# Side-chain replacements in a nanobody directed at a Streptomycetaceae acyl carrier protein

Target, acyl carrier protein: MSTSTAEEGLVRRIAELLREVVGEDRAWLDAVGPDTRVDGELLVESHELASWNLALRHHYGDQVDLVAHVAGLDIDQIIELTVGDVAAHVTARREDGEDGATAAAAGPAGATSPTRSAGPTGSGV

Starting nanobody: QVQLQESGGGLVQAGGSLRLSCAASGNIRPGELMGWYRQAPGKEREFVAAIWLGIITKYADSVKGRFTISRDNAKNTVYLQMNSLKPEDTAVYYCASPSQGYWGQGTQVTVSS

The predicted pose of the binder on its target:
């Protein structure tokens, strides 16, 4: 699977979560892409952005936290923040498995990891 | 269109305080990124403080601990509380919605020693 296709799939799924929060239709969803700006283009209320963050945490795990992530950004980074950047944040922080916590119990094994007291190895997407 | 109107500027002695207000009209959403910038004579406009989603705040290092940004959604107004003012804070202060490109006309703050 190409990284472009995987990224587009995740962007679509996180945008679908927002679509449900804001009550928009498929045409709105189809206009959202990796380069869509979070501030200035998505045209949502602040509570909708907060609800989106909660939905992302619910679906991808408690290590995903868009609000905490943007707390670490400077102002220019917030202005430039895109849906693609949100997807990258999710990828970096989510539990193993596509699209959700239900795959988190699958215990990936690292080929080189020690067998005693070692945690799971890194995850893929 | 959106109009941003600053108020509360003036002359104050070093160590004093001022509170700037920015009243917004038009289609500014409650969570929209709003900020304060300033421009001293002969210098480029620089970032001072911003508030996003009503709760995420950012500050320039030069003002951290002295300035506080806040927002009153019911009044559609953003505030900048400026404490422990220094002569170096002398500037025209601008309210902005930077992602949308809206800027106020500015309010003068002058801090005398």
């Amino acid at each position: 699977m190409s990284t472009s296709t995987a990224e587009e799939g995740l962007v679509r799924r996180i945008a679908e979560l927002l679509r449900e929060v804001v009550g928009e239709d498929r045409a709105w969803l189809d206009a959202v892409g990796p380069d869509t700006r979070v501030d200035g283009e998505l045209l949502v209320e602040s509570h909708e952005l907060a609800s989106w963050n909660l939905a992302l945490r619910h679906h991808y795990g408690d290590q995903v936290d868009l609000v905490a992530h943007v707390a670490g950004l400077d102002i220019d980074q917030i202005i430039e923040l895109t849906v693609g950047d949100v997807a990258a944040h999710v990828t970096a922080r989510r539990e193993d498995g596509e699209d959700g916590a239900t795959a988190a119990a699958a215990g990936p094994a690292g080929a080189t990891s020690p067998t005693r007291s070692a945690g799971p190895t890194g995850s893929g997407v | 269109q959106v109009q941003l109107q600053e108020s509360g500027g003036g002359l104050v002695q070093a160590g004093g305080s001022l509170r700037l207000s920015c009243a917004a009209s038009g289609n500014i959403r409650p969570g929209e990124l709003m900020g304060w910038y300033r421009q001293a004579p002969g210098k480029e406009r620089e970032f001072v403080a911003a508030i996003w989603l009503g709760i995420i705040t950012k500050y320039a290092d030069s003002v951290k601990g002295r300035f506080t940004i806040s927002r009153d959604n019911a009044k559609n107004t953003v505030y900048l509380q400026m404490n422990s003012l220094k002569p170096e804070d002398t500037a025209v202060y601008y309210c902005a919605s930077p992602s949308q490109g809206y800027w106020g006309q500015g309010t003068q703050v002058t801090v005398s020693s």

The site on the target has a hydrophobic helical face (Leu49, Val67, Val70, Ile75, Ile78 and Ile79) beside a loop carrying the acidic Asp39 and Glu45. The nanobody's CDR2 lies mainly against the helices, while CDR1 and CDR3 meet both the loop and the helical face. Residues are numbered sequentially along each chain, not by an antibody scheme.

All structures and all changes in binding described here are computed predictions, unconfirmed by experiment. Each mutant is made from and compared with the incumbent, the best design up to that point.

## Asparagine in place of Trp52

Trp52 in CDR2 rests against target Val38, Asp39, Leu49, Val70 and Ile78, and hydrogen-bonds to Asp39. With asparagine, predicted affinity is far lower. Asn52 reaches only Ile78, binder Lys58 leaves that same residue, and binder Gln100 loses its bond to the target's Gly40 backbone. A small polar side chain probably leaves this hydrophobic pocket underfilled.

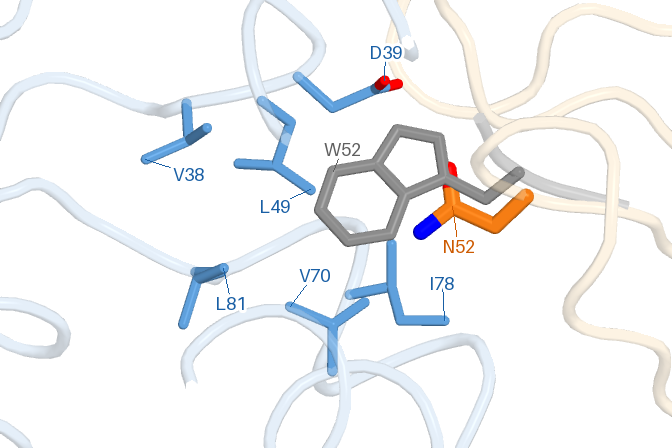
Asparagine (orange) in place of Trp52 (gray), with target residues including Asp39, Leu49, Val70 and Ile78 in blue. In every panel, a dashed line is a polar contact in that particular model; the description keeps to bonds found in a majority of the models.

## Serine in place of Lys58

Lys58 in CDR2 hydrogen-bonds to the backbone of target Ala71 and Leu73 and lies against Ala71 and Ile78. The serine mutant is inferior by the score. Ser58 only grazes target Leu73, Asp74 and Ile75, and binder Leu33 and Gln100 lose their bonds to the target loop. Serine seems too short to reach the backbone groups that lysine engages.

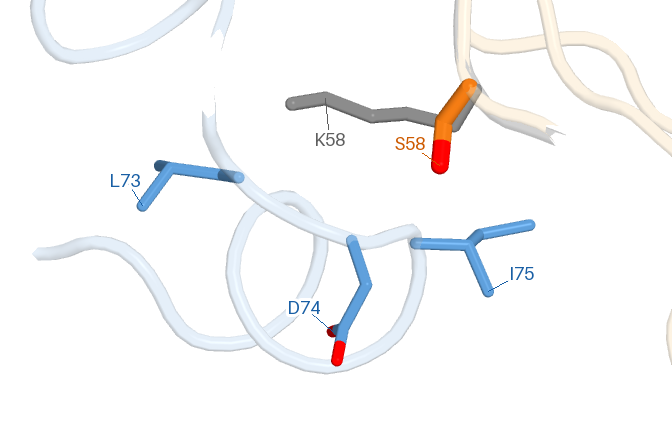
Serine in place of Lys58 near target Leu73, Asp74 and Ile75, with the old binder superposed on the new pose.

## Threonine in place of Arg29

Arg29 in CDR1 contacts target Leu43 and Val44. Threonine leaves predicted affinity essentially unchanged. Thr29 meets target Glu45 instead, and binder Glu32 gains contacts with target Asp39 and Leu49, which may offset what is lost.

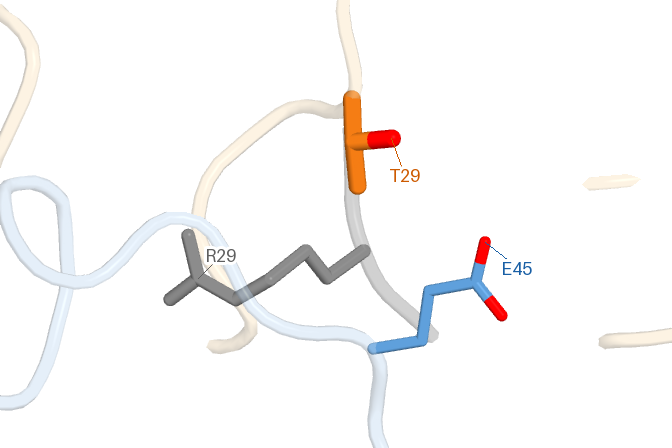
Threonine in place of Arg29 beside target Glu45, with the old binder overlaid on the new pose.

## Serine in place of Arg29

A still smaller residue replaces the arginine that lies along target Leu43 and Val44. The predicted effect is neutral. Ser29 merely brushes Leu43, suggesting that arginine's packing contributes little in the starting design.

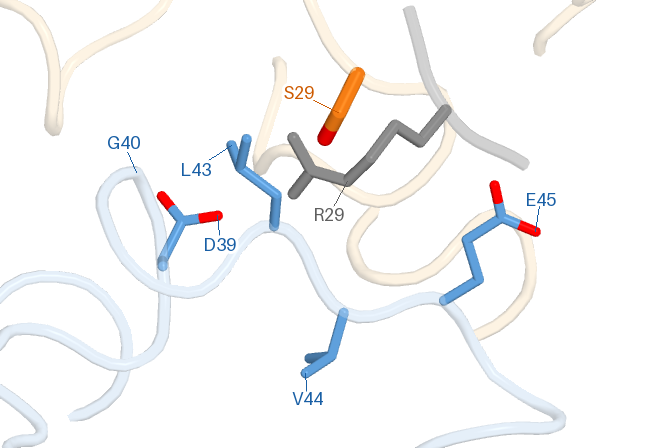
Serine in place of Arg29, with target Asp39, Gly40, Leu43, Val44 and Glu45.

## Asparagine in place of Gly31 and arginine in place of Lys58

Gly31 in CDR1 scarcely reaches target Ser46, while Lys58 bonds to the backbone of target Ala71 and Leu73. Together the replacements give a predicted loss. Asn31 contacts target Glu45, and Arg58 extends the backbone bonding to target Val70, but binder Ser99 no longer lies against target Asp39. These contacts do not clearly explain the loss, and neither replacement can be singled out.

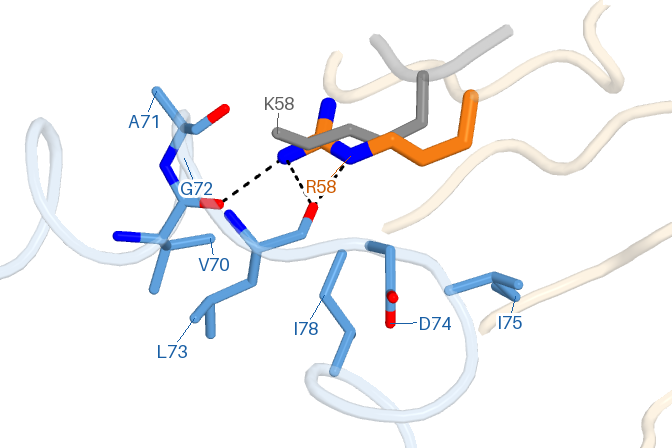
Arginine in place of Lys58, with target residues Val70 through Ile75 and Ile78.

## Methionine in place of Arg29 and histidine in place of Trp52

This mutant alters both the arginine on target Leu43 and Val44 and the tryptophan among target Leu49, Val70 and Ile78. The modelled interface deteriorates. Met29 finds no lasting partner, and His52 keeps the bond to target Asp39 but retains only Ile78 from the pocket. Since other residues are tolerated at position 29, lost pocket packing is a plausible cause, although histidine is not tested alone.

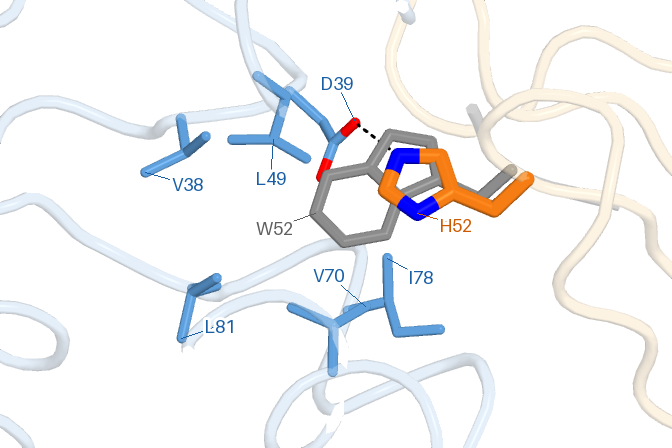
Histidine in place of Trp52, with target Val38, Asp39, Leu49, Val70, Ile78 and Leu81.

## Glutamate in place of Ser99

Ser99 in CDR3 sits against target Asp39 and hydrogen-bonds to it. Glutamate brings a large predicted loss. The mutant cannot be placed reliably on the target, so its contacts are unknown. Repulsion is a reasonable inference, because a longer, negatively charged side chain replaces a hydroxyl next to a carboxylate.

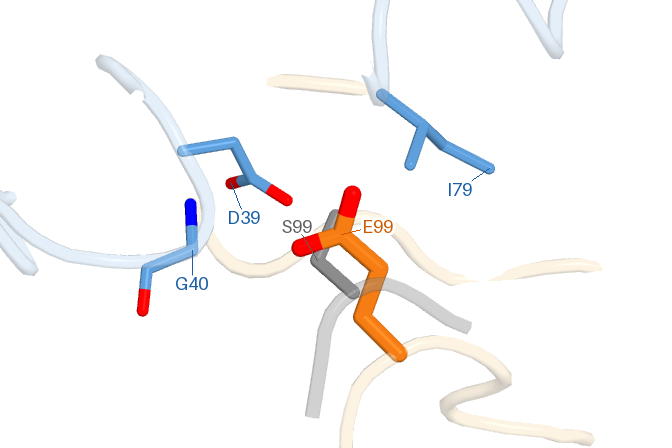
Glutamate in place of Ser99, with target Asp39, Gly40 and Ile79.

## Arginine in place of Gly31 and asparagine in place of Ser99

In the incumbent, Gly31 lightly touches target Ser46 and Ser99 bonds to target Asp39. The double mutant is far inferior by the score. Yet Arg31 forms a salt bridge with target Glu45, and Asn99 bonds to target Arg37, Asp39 and the Ile79 backbone. The contacts do not account for the result, though either position may need a small residue.

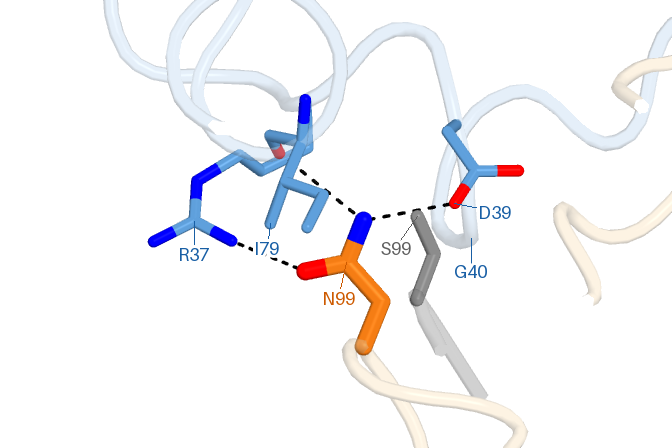
Asparagine in place of Ser99, with target Arg37, Asp39, Gly40 and Ile79.

## Histidine in place of Pro30

Pro30 in CDR1 leans on target Glu45. By the score, the histidine mutant is about level with the incumbent. His30 makes only glancing contact with target Leu43, so the proline's packing appears dispensable.

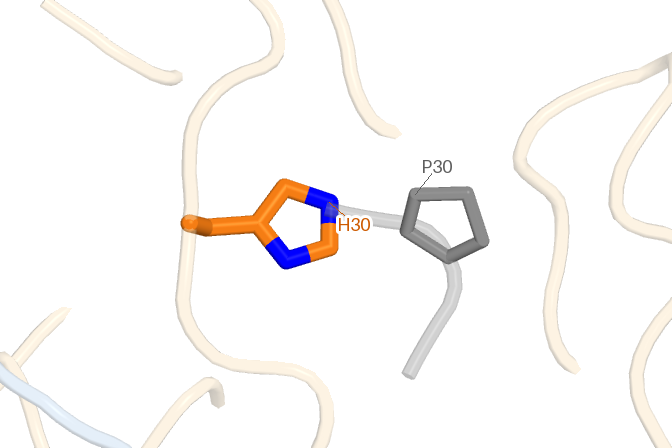
Histidine in place of Pro30, with the old binder superposed on the new pose and no target residue near enough to draw.

## Lysine in place of Arg29

Lysine preserves the positive charge of the side chain that meets target Leu43 and Val44. No appreciable gain or loss is predicted. Lys29 keeps only the Leu43 contact, again pointing to a permissive position. The starting design remains the incumbent.

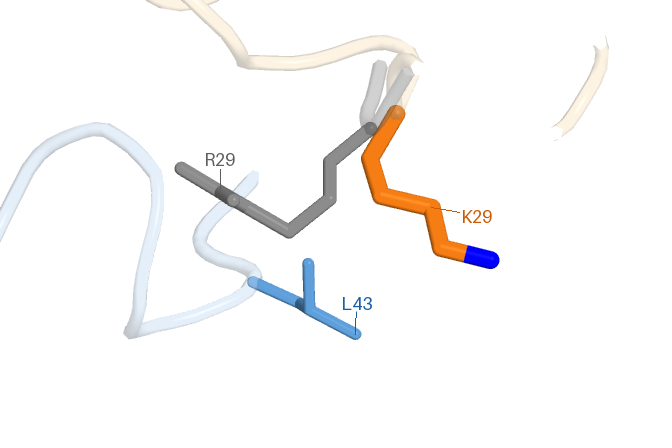
Lysine in place of Arg29 beside target Leu43, with the old binder overlaid on the new pose.

## Serine in place of Pro30 and aspartate in place of Gly54

Pro30 touches target Glu45, whereas Gly54 in CDR2 has no consistent partner. Predicted affinity is higher, and this mutant becomes the incumbent. Ser30 hydrogen-bonds to target Glu45 and Ser46, and Asp54 also bonds to Ser46. Binder Gly31 gains a backbone-to-backbone bond with target Val44, although binder Leu33 loses target Ile79.

Unlike proline, serine offers a backbone NH and a hydroxyl, both suited to a carboxylate. The new polar network probably underlies the gain, but the share of each replacement is unresolved.

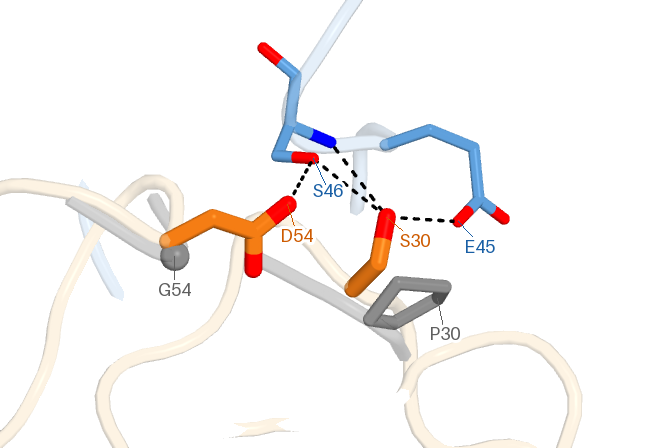
Serine in place of Pro30 and aspartate in place of Gly54, with target Glu45 and Ser46.

## Tryptophan in place of Ile55

Ile55 in CDR2 just grazes target Val67. The modelled interface is neither better nor worse with tryptophan, and isoleucine is retained. Trp55 settles against Val67 and binder Leu53 gains a backbone bond to target Ser46, but binder Lys58 loses target Ile78. These changes may cancel.

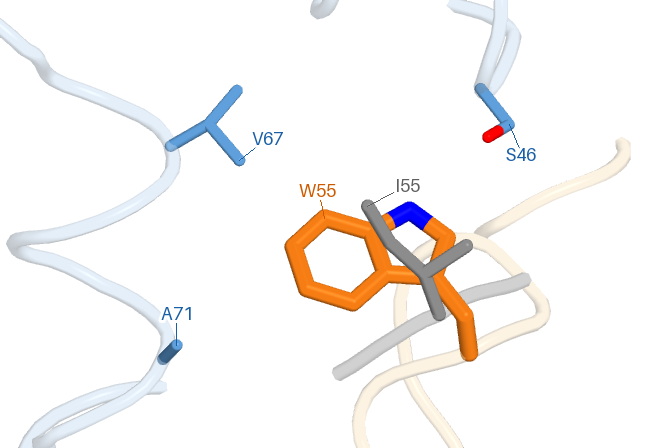
Tryptophan in place of Ile55, with target Ser46, Val67 and Ala71.

## Leucine in place of Gln100

In the incumbent, Gln100 of CDR3 rests on target Gly40 without its original hydrogen bond. The predicted effect of leucine is positive, and the replacement is carried forward. Leu100 also rests on Gly40, while binder Ser30 loses its bond to the target's Ser46 side chain and binder Glu32 approaches the like-charged target Asp39. The contacts offer no clear explanation, but leucine may be cheaper to bury than an unpaired amide.

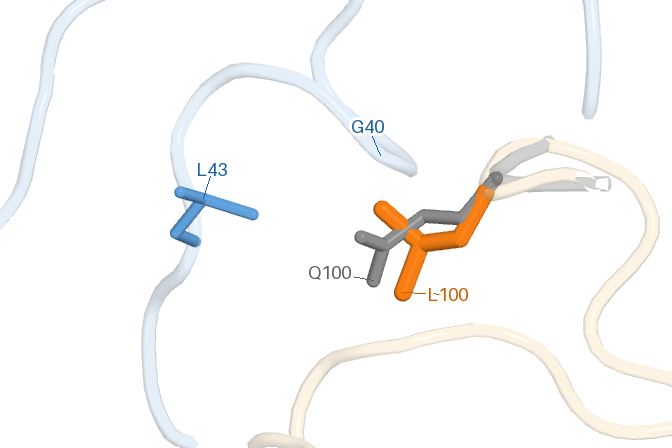
Leucine in place of Gln100 near target Gly40 and Leu43, with the old binder superposed on the new pose.

## Aspartate in place of Leu33 and valine in place of Leu100

Leu33 in CDR1 contacts target Ile75 and Ile78 and bonds through its backbone to target Asp39, while Leu100 covers target Gly40. Predicted affinity is much lower for this pair. Asp33 keeps the backbone bond but trades Ile75 and Ile78 for Ile79 and brings a negative charge close to Asp39. Val100 hardly reaches Gly40. Repulsion and lost hydrophobic packing probably both contribute, though the replacements are not separated.

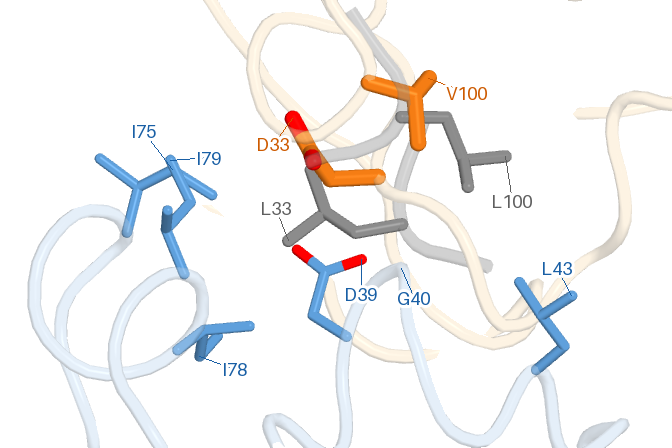
Aspartate in place of Leu33 and valine in place of Leu100, with target residues including Asp39, Gly40, Ile75 and Ile78.

## Asparagine in place of Arg29 and serine in place of Gly31

Arg29 now contacts target Leu43, Val44 and the like-charged Arg116, and forms a salt bridge with Glu45. Gly31 pairs with the backbone of target Val44. Replacing both has a negative predicted effect. Asn29 only skims Leu43 and Glu45, Ser31 bonds to target Asp39 instead of Val44, and binder Ser30 loses its bonds to Glu45. Disruption of the CDR1 network is the likely cause, and either replacement could be responsible.

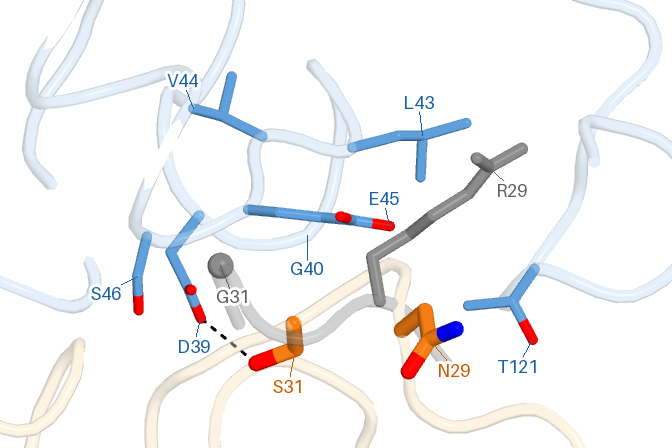
Asparagine in place of Arg29 and serine in place of Gly31, with target residues including Asp39, Leu43, Val44 and Glu45.

## Phenylalanine in place of Trp52

The incumbent's Trp52 contacts target Val38, Leu49, Val70 and Ile78 but no longer bonds to Asp39. With phenylalanine the modelled interface improves, and the replacement is kept. Phe52 gives up Val38 but holds Leu49, Val70 and Ile78, and binder Asp54 recovers a bond to target Ser46 that had lapsed. Taken with the asparagine and histidine mutants, this suggests that a sizeable nonpolar ring matters more here than a hydrogen-bond donor.

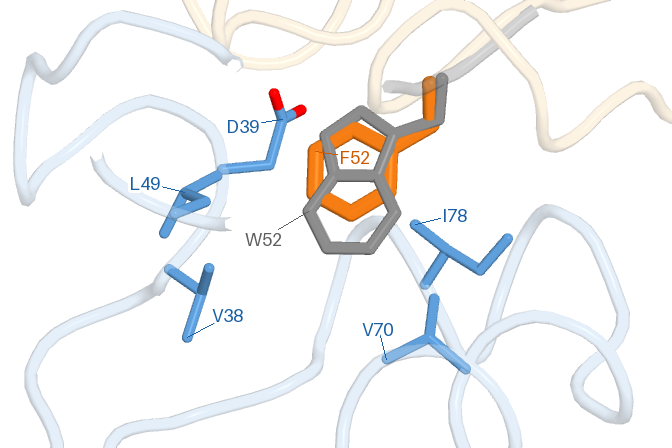
Phenylalanine in place of Trp52, with target Val38, Asp39, Leu49, Val70 and Ile78.

## The final design and the preferences of the site

Best design overall: QVQLQESGGGLVQAGGSLRLSCAASGNIRSGELMGWYRQAPGKEREFVAAIFLDIITKYADSVKGRFTISRDNAKNTVYLQMNSLKPEDTAVYYCASPSLGYWGQGTQVTVSS

It carries serine in place of Pro30, phenylalanine in place of Trp52, aspartate in place of Gly54 and leucine in place of Gln100. It is far superior to the start by the score, and its interface is predicted with confidence.

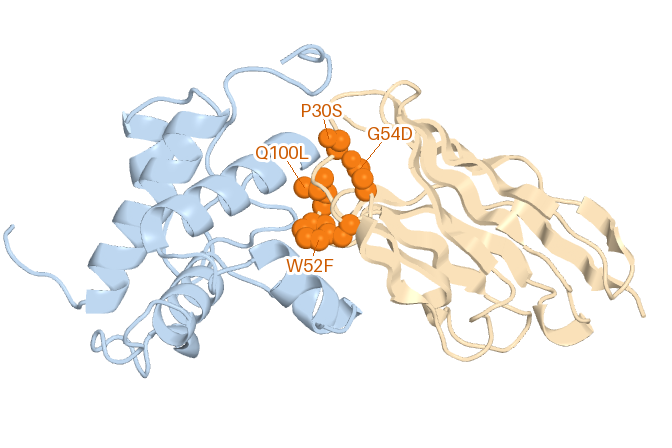
The final complex, with the target in pale blue, the binder in pale orange and the side chains that differ from the start as orange spheres.

The predictions favor hydrophobic cover for the target's helices, centred on phenylalanine at binder position 52 and supported by binder Leu33, Phe47, Leu53, Ile56 and Pro98. At the edge of that patch, they favor the long reach of binder Lys58 to the backbone of target Ala71 and Leu73.

Along the acidic loop, the preferred binder residues are mostly small: Ser99 at target Asp39, Gly31 at the target's Val44 backbone, and Ser30 together with Asp54 at target Glu45 and Ser46. Leucine is preferred to glutamine at binder position 100, over target Gly40. Binder position 55 tolerates tryptophan, and position 29 is permissive in the starting design, though perhaps less so once the CDR1 network forms.

The predictions argue against smaller polar residues at binder position 52, a short side chain at 58, and added negative charge near target Asp39, at position 99 and probably at 33. Enlarging binder Gly31 also warrants caution, since every such mutant shows a predicted loss, although each carries a second replacement.